The target is the sulfur reduction protein DsrE. Its site is formed mainly by helices, together with a short connecting loop, and the binder is a nanobody with three variable loops, CDR1, CDR2 and CDR3. All structures here are computer models, and the binding outcomes are predicted from them rather than measured.

Target sequence: MSTKVAIIASNGGMFDAYKVFNIATASAATEAEVAIFFTFEGLNLIHKQAHHQLPLPAGAEHFAEGFKNANVPSIPQLVEMAQEMGVKIIACQMTMDVMNLTKEDFIEGIEVGGAVTFLDFAKDANVTLTF

Starting nanobody: DVQLQASGGGSVQAGGSLRLSCVASQNISRFSLMGWYRQVPGSQRERVALIYGDRPRVAGSVEGRFTISRDNAKNSIYLQMNNLKPEDSAVYYCRAIGYDSYWGQGTQVTVSS

The predicted pose of the binder on its target:
């Protein structure tokens, strides 16, 4: 029986992306079933353009070079890794409507849904995380 | 910059075995995710196997026949391919995911009936 990991991602910074996608890919690597519900600023983590240019906190600018020097996957690479490992990506319909966004604004292979879509997965999850 | 050198391809009859090797120019312990992909002319490149740290994962189409492994001391990953079928014929590419995605040049596998 595979473990189910349900994640809510509501923040849009570079550190937030690393937390969300590192946990998601590590979970999938242990053969867990993983779904991430992206809402509010978290939609920037899967936006076609924005996920390439996620902000760092003030005073943490040196992390950009640090990730590169340590050969840590860039955010676009982490997103690709997550999708290749079967991580489900769900964009919040409500937030998209508020922000006047459509599915075409996001990376390929995402699902659009609401809280019920996520809860159908999450109610049986062994691990639930919010970022 | 990382350079990957893939080798071990060749021609084999159906039912045979091959072992592919991929040697990296850098210490591979720094890469969390490495893998093998294959491409047939006219088709998209498809994932065959991934290894996350020491945790292997293979595509359903090759499950039970292919095994991916990692040897950090030799800076290498391997793909053991058993019970080969004609549909396994392709150019096989290794990949390492660091800050960027790094690809090997490819090695041809040809399986005859």
């Amino acid at each position: 029986m595979s473990t189910k990991v349900a994640i809510i991602a509501s923040n849009g910074g570079m550190f937030d992306a690393y937390k969300v996608f590192n946990i998601a890919t590590a979970s999938a690597a242990t053969e867990a079933e993983v779904a991430i519900f992206f809402t509010f600023e978290g939609l920037n983590l899967i936006h076609k353009q924005a996920h390439h240019q996620l902000p760092l906190p003030a005073g943490a600018e040196h992390f950009a070079e640090g990730f590169k020097n340590a050969n840590v996957p860039s955010i676009p690479q982490l997103v690709e890794m997550a999708q290749e490992m079967g991580v489900k990506i769900i964009a919040c319909q409500m937030t998209m409507d508020v922000m006047n966004l459509t599915k075409e604004d996001f990376i390929e292979g995402i699902e659009v849904g609401g809280a019920v879509t996520f809860l159908d997965f999450a109610k049986d999850a062994n691990v639930t995380l919010t970022f | 910059d990382v350079q990957l050198q893939a080798s071990g391809g060749g021609s084999v009859q159906a039912g045979g075995s091959l072992r592919l090797s991929c040697v990296a120019s850098q210490n591979i312990s720094r890469f969390s995710l490495m893998g093998w992909y294959r491409q047939v002319p006219g088709s998209q490149r498809e994932r065959v196997a991934l290894i996350y740290g020491d945790r292997p994962r293979v595509a359903g189409s090759v499950e039970g026949r292919f095994t991916i492994s990692r040897d950090n001391a030799k800076n290498s990953i391997y793909l053991q391919m058993n019970n080969l079928k004609p549909e396994d014929s392709a150019v096989y590419y290794c990949r390492a995911i660091g800050y960027d995605s790094y690809w090997g040049q490819g090695t041809q596998v040809t399986v005859s009936s």

Residues are numbered sequentially along each chain, not by an antibody scheme. The site includes the target's Thr25 to Thr30, Phe67 to Ser74 and Gln77 to Met85. Each trial makes substitutions in the best design so far and is compared with it.

## Trial 1

How are Tyr52Phe in CDR2 and Ile97Thr and Tyr99Asn in CDR3 likely to affect target engagement?

Result: Probably far weaker engagement. In the starting design, Tyr52 lies against the target's Thr25, Ala26 and Ala29, Ile97 against Pro73 and Met81, and Tyr99 against Lys68 and Ser74. The variant cannot be placed reliably on the target, and no one substitution can be blamed.

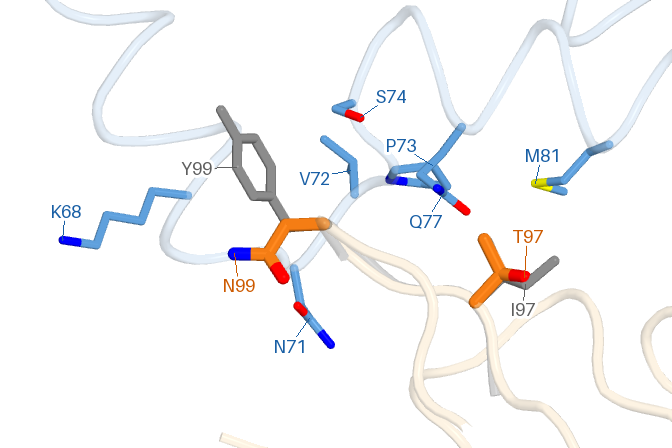
Tyr99Asn and Ile97Thr near the target's Lys68, Pro73, Ser74 and Met81, with old side chains gray, new ones orange and target residues blue. The close-ups each come from a single predicted structure, whose polar contacts are dashed; the text goes by what most predictions agree on, which may be fewer bonds.

## Trial 2

Does a variant with Arg30Tyr in CDR1 and Tyr99Leu and Ser101Asn in CDR3 retain less affinity?

Result: Yes, it is predicted to retain far less. No dependable binding arrangement emerges. Arg30 and Ser101 only graze the target beforehand, so the loss of the well-connected Tyr99 is the likeliest cause, though it is not tested alone.

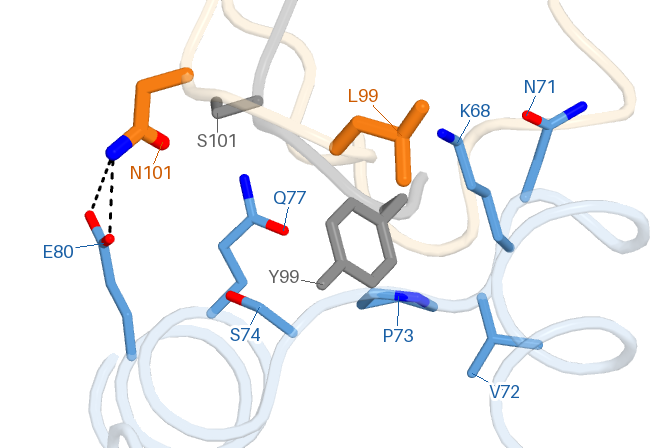
Tyr99Leu and Ser101Asn near the target's Lys68, Ser74 and Gln77.

## Trial 3

Does Arg55His in CDR2 leave affinity intact?

Result: Yes, predicted affinity is about the same. Histidine rests on the target's Thr30 as arginine does, suggesting that this contact needs no long, positively charged side chain. With no clear gain, the starting design stays.

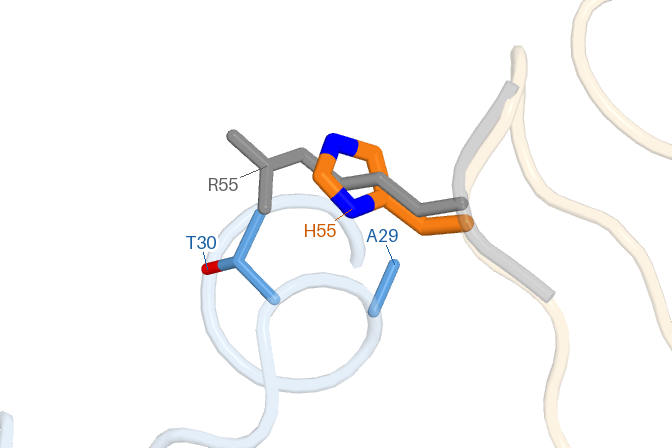
Arg55His beside the target's Ala29 and Thr30.

## Trial 4

What affinity change is expected for Arg95Ile in CDR3?

Result: A large predicted decrease. Arg95 forms salt bridges with the target's Glu80 and Glu84. Isoleucine is short and uncharged, so it can replace neither, and the modeled complex becomes unreliable. Pairing with these acids appears to anchor the binder.

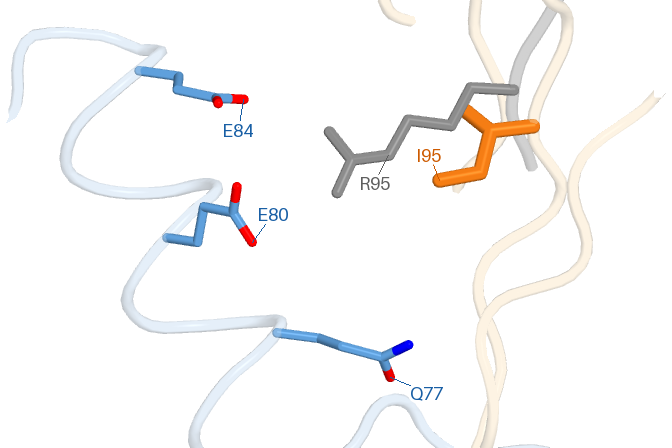
Arg95Ile near the target's Gln77, Glu80 and Glu84.

## Trial 5

What might Ser32Ala in CDR1, Arg57Met in CDR2 and Asp100Asn in CDR3 do to engagement?

Result: Probably stronger engagement. Ala32 meets the target's Pro73 and Met81, where serine has no steady contact. Met57 trades arginine's hydrogen bond to the backbone of target Ala28 for packing against Met85, while position 100 still just brushes Gln77. Added nonpolar contact may explain the gain, but the credit cannot be divided. All three substitutions are carried forward.

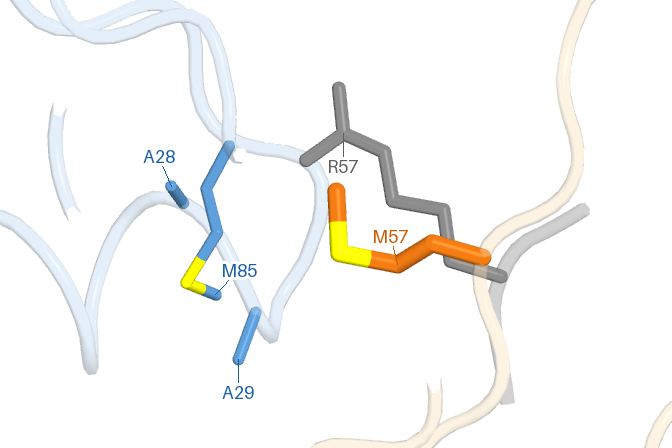
Arg57Met near the target's Ala28, Ala29 and Met85.

## Trial 6

Does the Arg55Glu variant hold less affinity than the best design so far?

Result: Yes, it is predicted to hold less. Glutamate keeps the contact with the target's Thr30 but loses Ala29, and the binder's Tyr99 lets go of target Ser74. Since histidine is tolerated here, the negative charge may be the trouble.

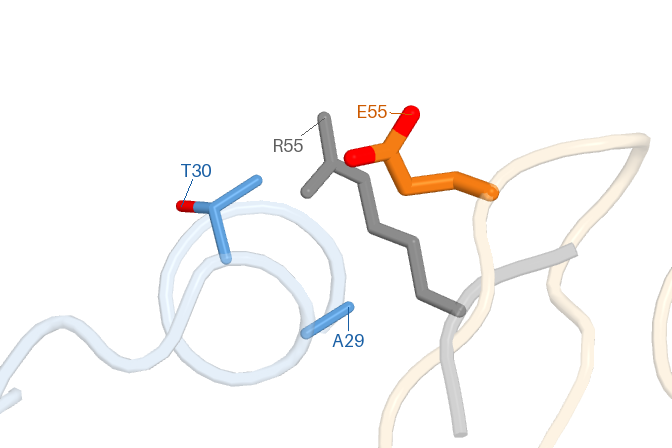
Arg55Glu beside the target's Ala29 and Thr30.

## Trial 7

Does affinity survive Tyr99Val?

Result: No, predicted affinity drops sharply. Tyr99 packs against the target's Lys68, Asn71 and Ser74, and its backbone hydrogen-bonds to the last two. Valine keeps only the packing with Asn71. A large ring may therefore both cover this surface and hold the CDR3 backbone where it can bond.

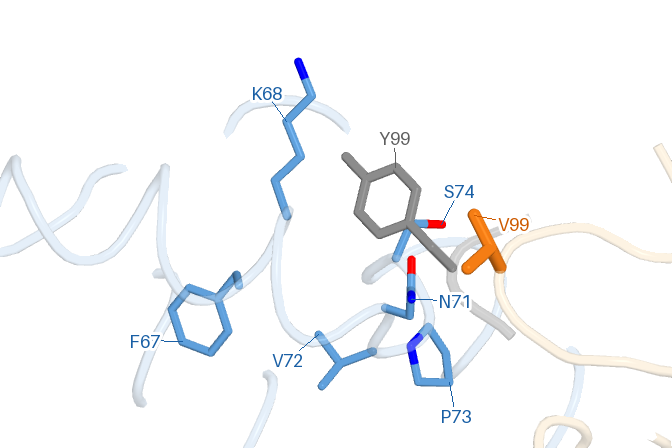
Tyr99Val beside the target's Lys68, Asn71 and Ser74.

## Trial 8

What change in affinity is expected from Arg30Gln, Tyr52Phe and Arg55Tyr together?

Result: A large decrease is predicted. Gln30 hydrogen-bonds to the target's Asn71 but gives up arginine's bond to the Asn69 backbone, and Tyr55 keeps the contacts with Ala29 and Thr30. Phe52, lacking a hydroxyl, loses a hydrogen bond to target Thr25 and the packing on Thr25 and Ala26. That hydroxyl may matter, although this trial does not isolate it.

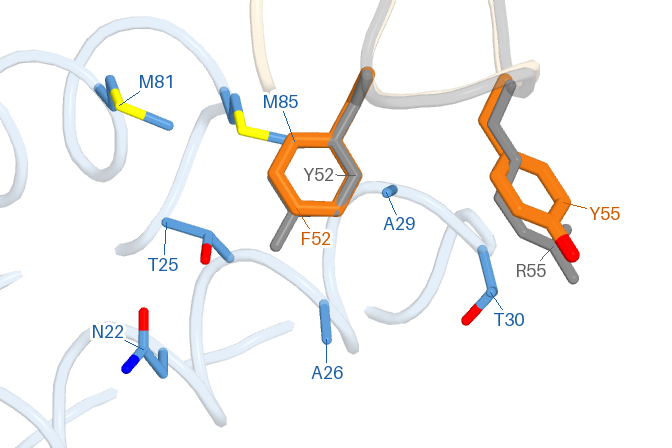
Tyr52Phe and Arg55Tyr near the target's Thr25, Ala26, Ala29 and Thr30.

## Trial 9

What consequence would you predict for Ile97Trp?

Result: Probably stronger engagement. Isoleucine touches the target's Gln77 and Met81, whereas tryptophan spans Met81 and Glu84. Elsewhere, the binder's Leu33 reaches target Met85, the backbone of Asn100 bonds to Gln77, and Tyr102 bonds to Asn71. The broad indole ring suits a methionine surface and may help seat the neighboring loops. Trp97 is carried forward.

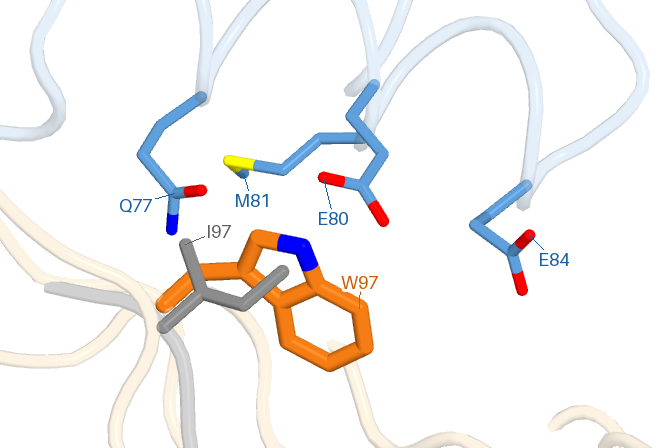
Ile97Trp beside the target's Gln77, Met81 and Glu84.

## Trial 10

Does a variant with Leu50Arg in CDR2 and Gly98Thr and Ser101Leu in CDR3 retain less affinity?

Result: Yes, far less in the prediction. Arg50 adds a hydrogen bond to the backbone of target Glu84, while positions 98 and 101 remain in faint contact. However, the binder's Tyr99 stops packing on target Asn71, and the bonds from Asn100 and Tyr102 disappear. A side chain replacing Gly98 may disturb CDR3, but the other substitutions could contribute.

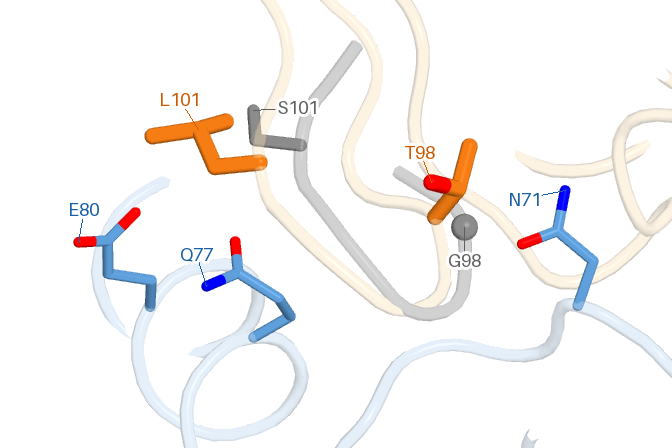
Gly98Thr and Ser101Leu near the target's Asn71, Gln77 and Glu80.

## Trial 11

Does Arg30Leu leave affinity intact?

Result: Yes, the prediction is essentially unchanged. Arginine rests against the target's Ala70 and leucine finds no steady partner, so that contact seems to contribute little. The best design so far keeps Arg30.

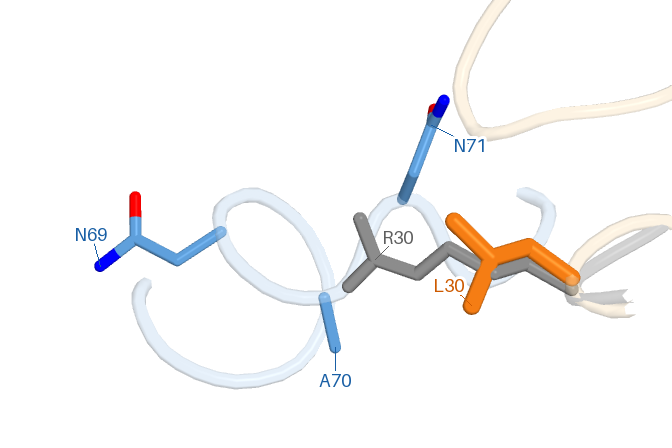
Arg30Leu near the target's Asn69, Ala70 and Asn71.

## Trial 12

How is affinity expected to change with Phe31Tyr in CDR1, Leu50Arg and Tyr52Ile?

Result: A large predicted decrease. Position 31 hardly meets the target in either form, and Arg50 again bonds to the Glu84 backbone. Ile52 only skims target Ala29 and Met85, abandoning Thr25 and Ala26, while the binder's Tyr99 and Tyr102 lose contacts with Asn71. The missing ring at 52 is a plausible cause, though not an isolated one.

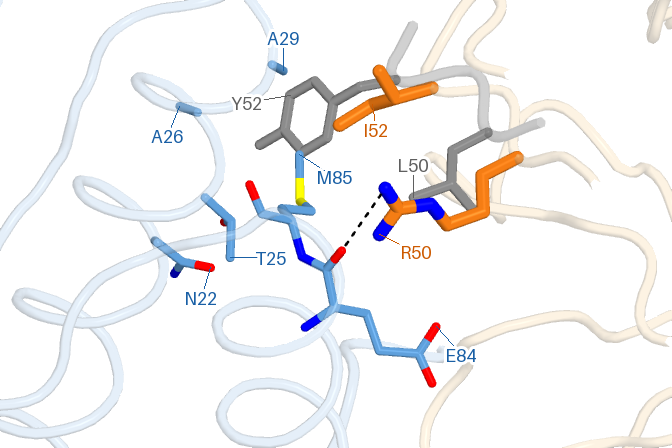
Tyr52Ile and Leu50Arg near the target's Thr25, Ala29, Glu84 and Met85.

## Trial 13

How is engagement likely to respond to Tyr52Val, Arg95His and Ser101Thr?

Result: Probably far weaker engagement. The model settles on no trustworthy complex. Ser101 is marginal to begin with, but valine offers much less surface than Tyr52, and the shorter, mostly neutral histidine is unlikely to preserve Arg95's salt bridge to target Glu80. Either loss might suffice.

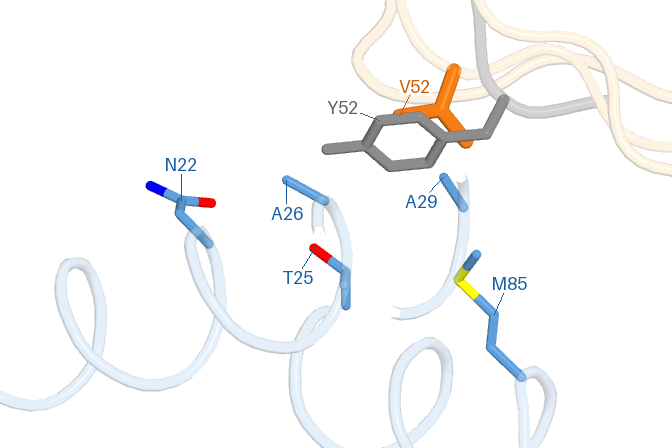
Tyr52Val near the target's Thr25, Ala26, Ala29 and Met85.

## Trial 14

Does the Tyr52Gly variant keep less affinity than the best design so far?

Result: Yes, it is predicted to keep much less. Tyrosine covers the target's Thr25, Ala26, Ala29 and Met85, while glycine just approaches Ala29. The binder's framework residues Tyr37 and Arg47 also lose contacts with target Glu84, suggesting that the ring helps position the wider interface.

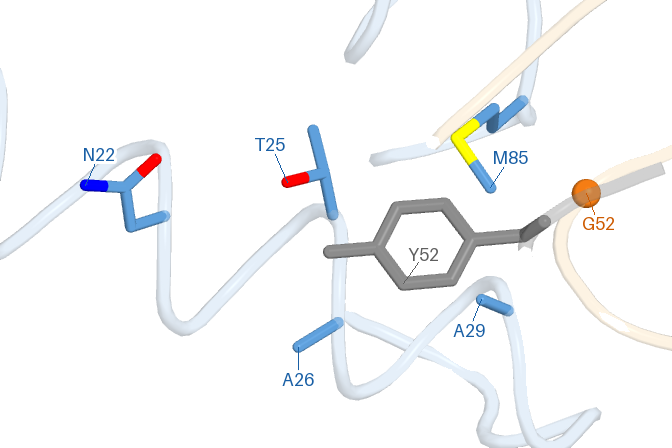
Tyr52Gly beside the target's Thr25, Ala26, Ala29 and Met85.

## Trial 15

Is affinity preserved with Phe31Asn, Arg95Tyr and Gly98Pro?

Result: No, predicted affinity falls steeply. The binder has no reliable placement. Phe31 has only slight contact to lose, but tyrosine cannot supply Arg95's charge, and proline restricts a backbone that runs close to the target's Asn71 to Ser74 loop. These effects cannot be separated.

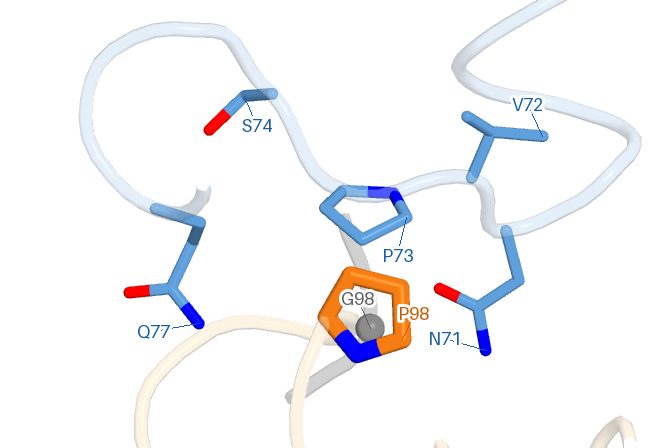
Gly98Pro, with the variant laid onto the earlier design's pose, near the target's Asn71, Val72, Pro73 and Ser74.

## Trial 16

What is the expected affinity change for Tyr52Lys, Gly98Lys and Tyr99Ala?

Result: A large decrease in the model. Lys52 keeps most of tyrosine's partners apart from target Ala26, and Lys98 reaches Asn71. Ala99, however, loses the packing on the target's Phe67, Lys68, Asn71 and Ser74, along with its backbone hydrogen bonds. This resembles Tyr99Val, though all three substitutions may play a part.

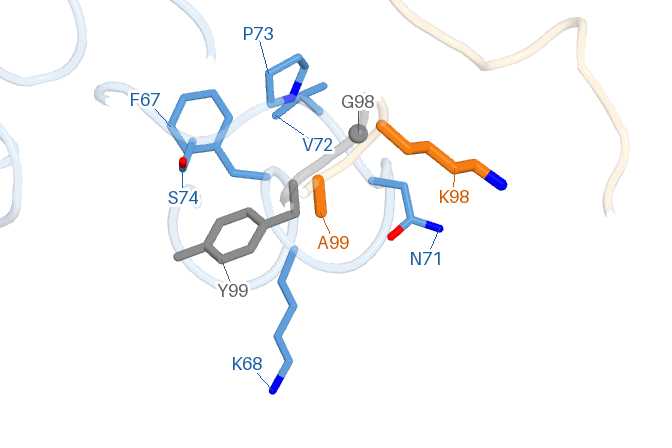
Tyr99Ala and Gly98Lys near the target's Phe67, Lys68, Asn71 and Ser74.

## Trial 17

What effect on engagement would you predict for Arg55His, Tyr99Trp and Asn100His?

Result: Probably no real change. Trp99 still lies against the target's Phe67, Lys68 and Ser74, and its backbone still bonds to Asn71 and Ser74, though the backbone-to-backbone bond moves from Ser74 to Val72. His100 preserves the backbone bond to target Gln77, and His55 touches Ala29. Another large aromatic thus seems able to serve at 99. The substitutions are not carried forward.

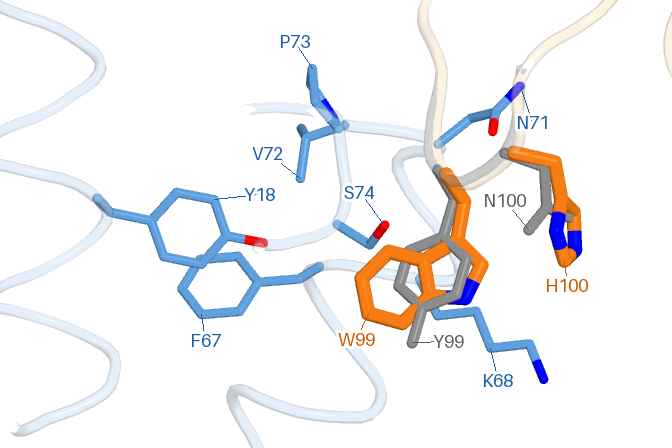
Tyr99Trp and Asn100His near the target's Phe67, Lys68, Val72 and Ser74.

## Trial 18

Does Tyr52Val alone leave the binder with less affinity?

Result: Yes, far less is predicted. Valine still touches the target's Ala29 and Met85 but misses Thr25 and Ala26, and the binder's Leu33 loses Met85. Being hydrophobic is apparently not enough here without tyrosine's reach.

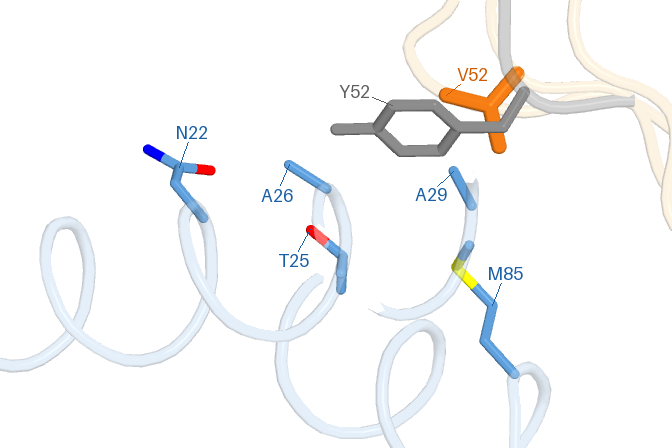
Tyr52Val beside the target's Thr25, Ala26, Ala29 and Met85.

## What the target wants

The best design overall comes from trial 9 and carries Ser32Ala, Arg57Met, Ile97Trp and Asp100Asn. It is predicted to bind far better than the starting nanobody, with a confidently modeled interface.

Final nanobody: DVQLQASGGGSVQAGGSLRLSCVASQNISRFALMGWYRQVPGSQRERVALIYGDRPMVAGSVEGRFTISRDNAKNSIYLQMNNLKPEDSAVYYCRAWGYNSYWGQGTQVTVSS

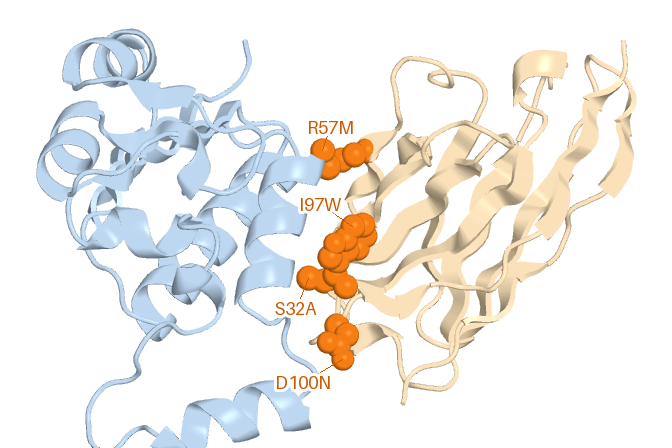
The final complex, with the target pale blue, the binder pale orange and the side chains that differ from the start as orange spheres.

The predictions favor three aromatic side chains on the binder. Tyrosine at 52 reaches across the target's Thr25, Ala26, Ala29 and Met85. Tryptophan at 97 covers Met81 and Glu84. Tyrosine at 99, or possibly tryptophan, lies against Phe67, Lys68 and Ser74 while its backbone bonds to the target's loop.

They also favor arginine at binder position 95, paired with target Glu80. The binder's Tyr37 and Arg47 bond to Glu84, and the nonpolar Leu33 and Met57 meet the target's methionines, although none of these four is tested alone. Binder positions 30 and 55 are more forgiving, accepting leucine and histidine respectively.

The predictions argue against small side chains at 52 or 99, loss of the arginine at 95 and glutamate at 55. Replacing Gly98 or putting arginine at 50 also looks risky, though the evidence for both comes only from combined substitutions.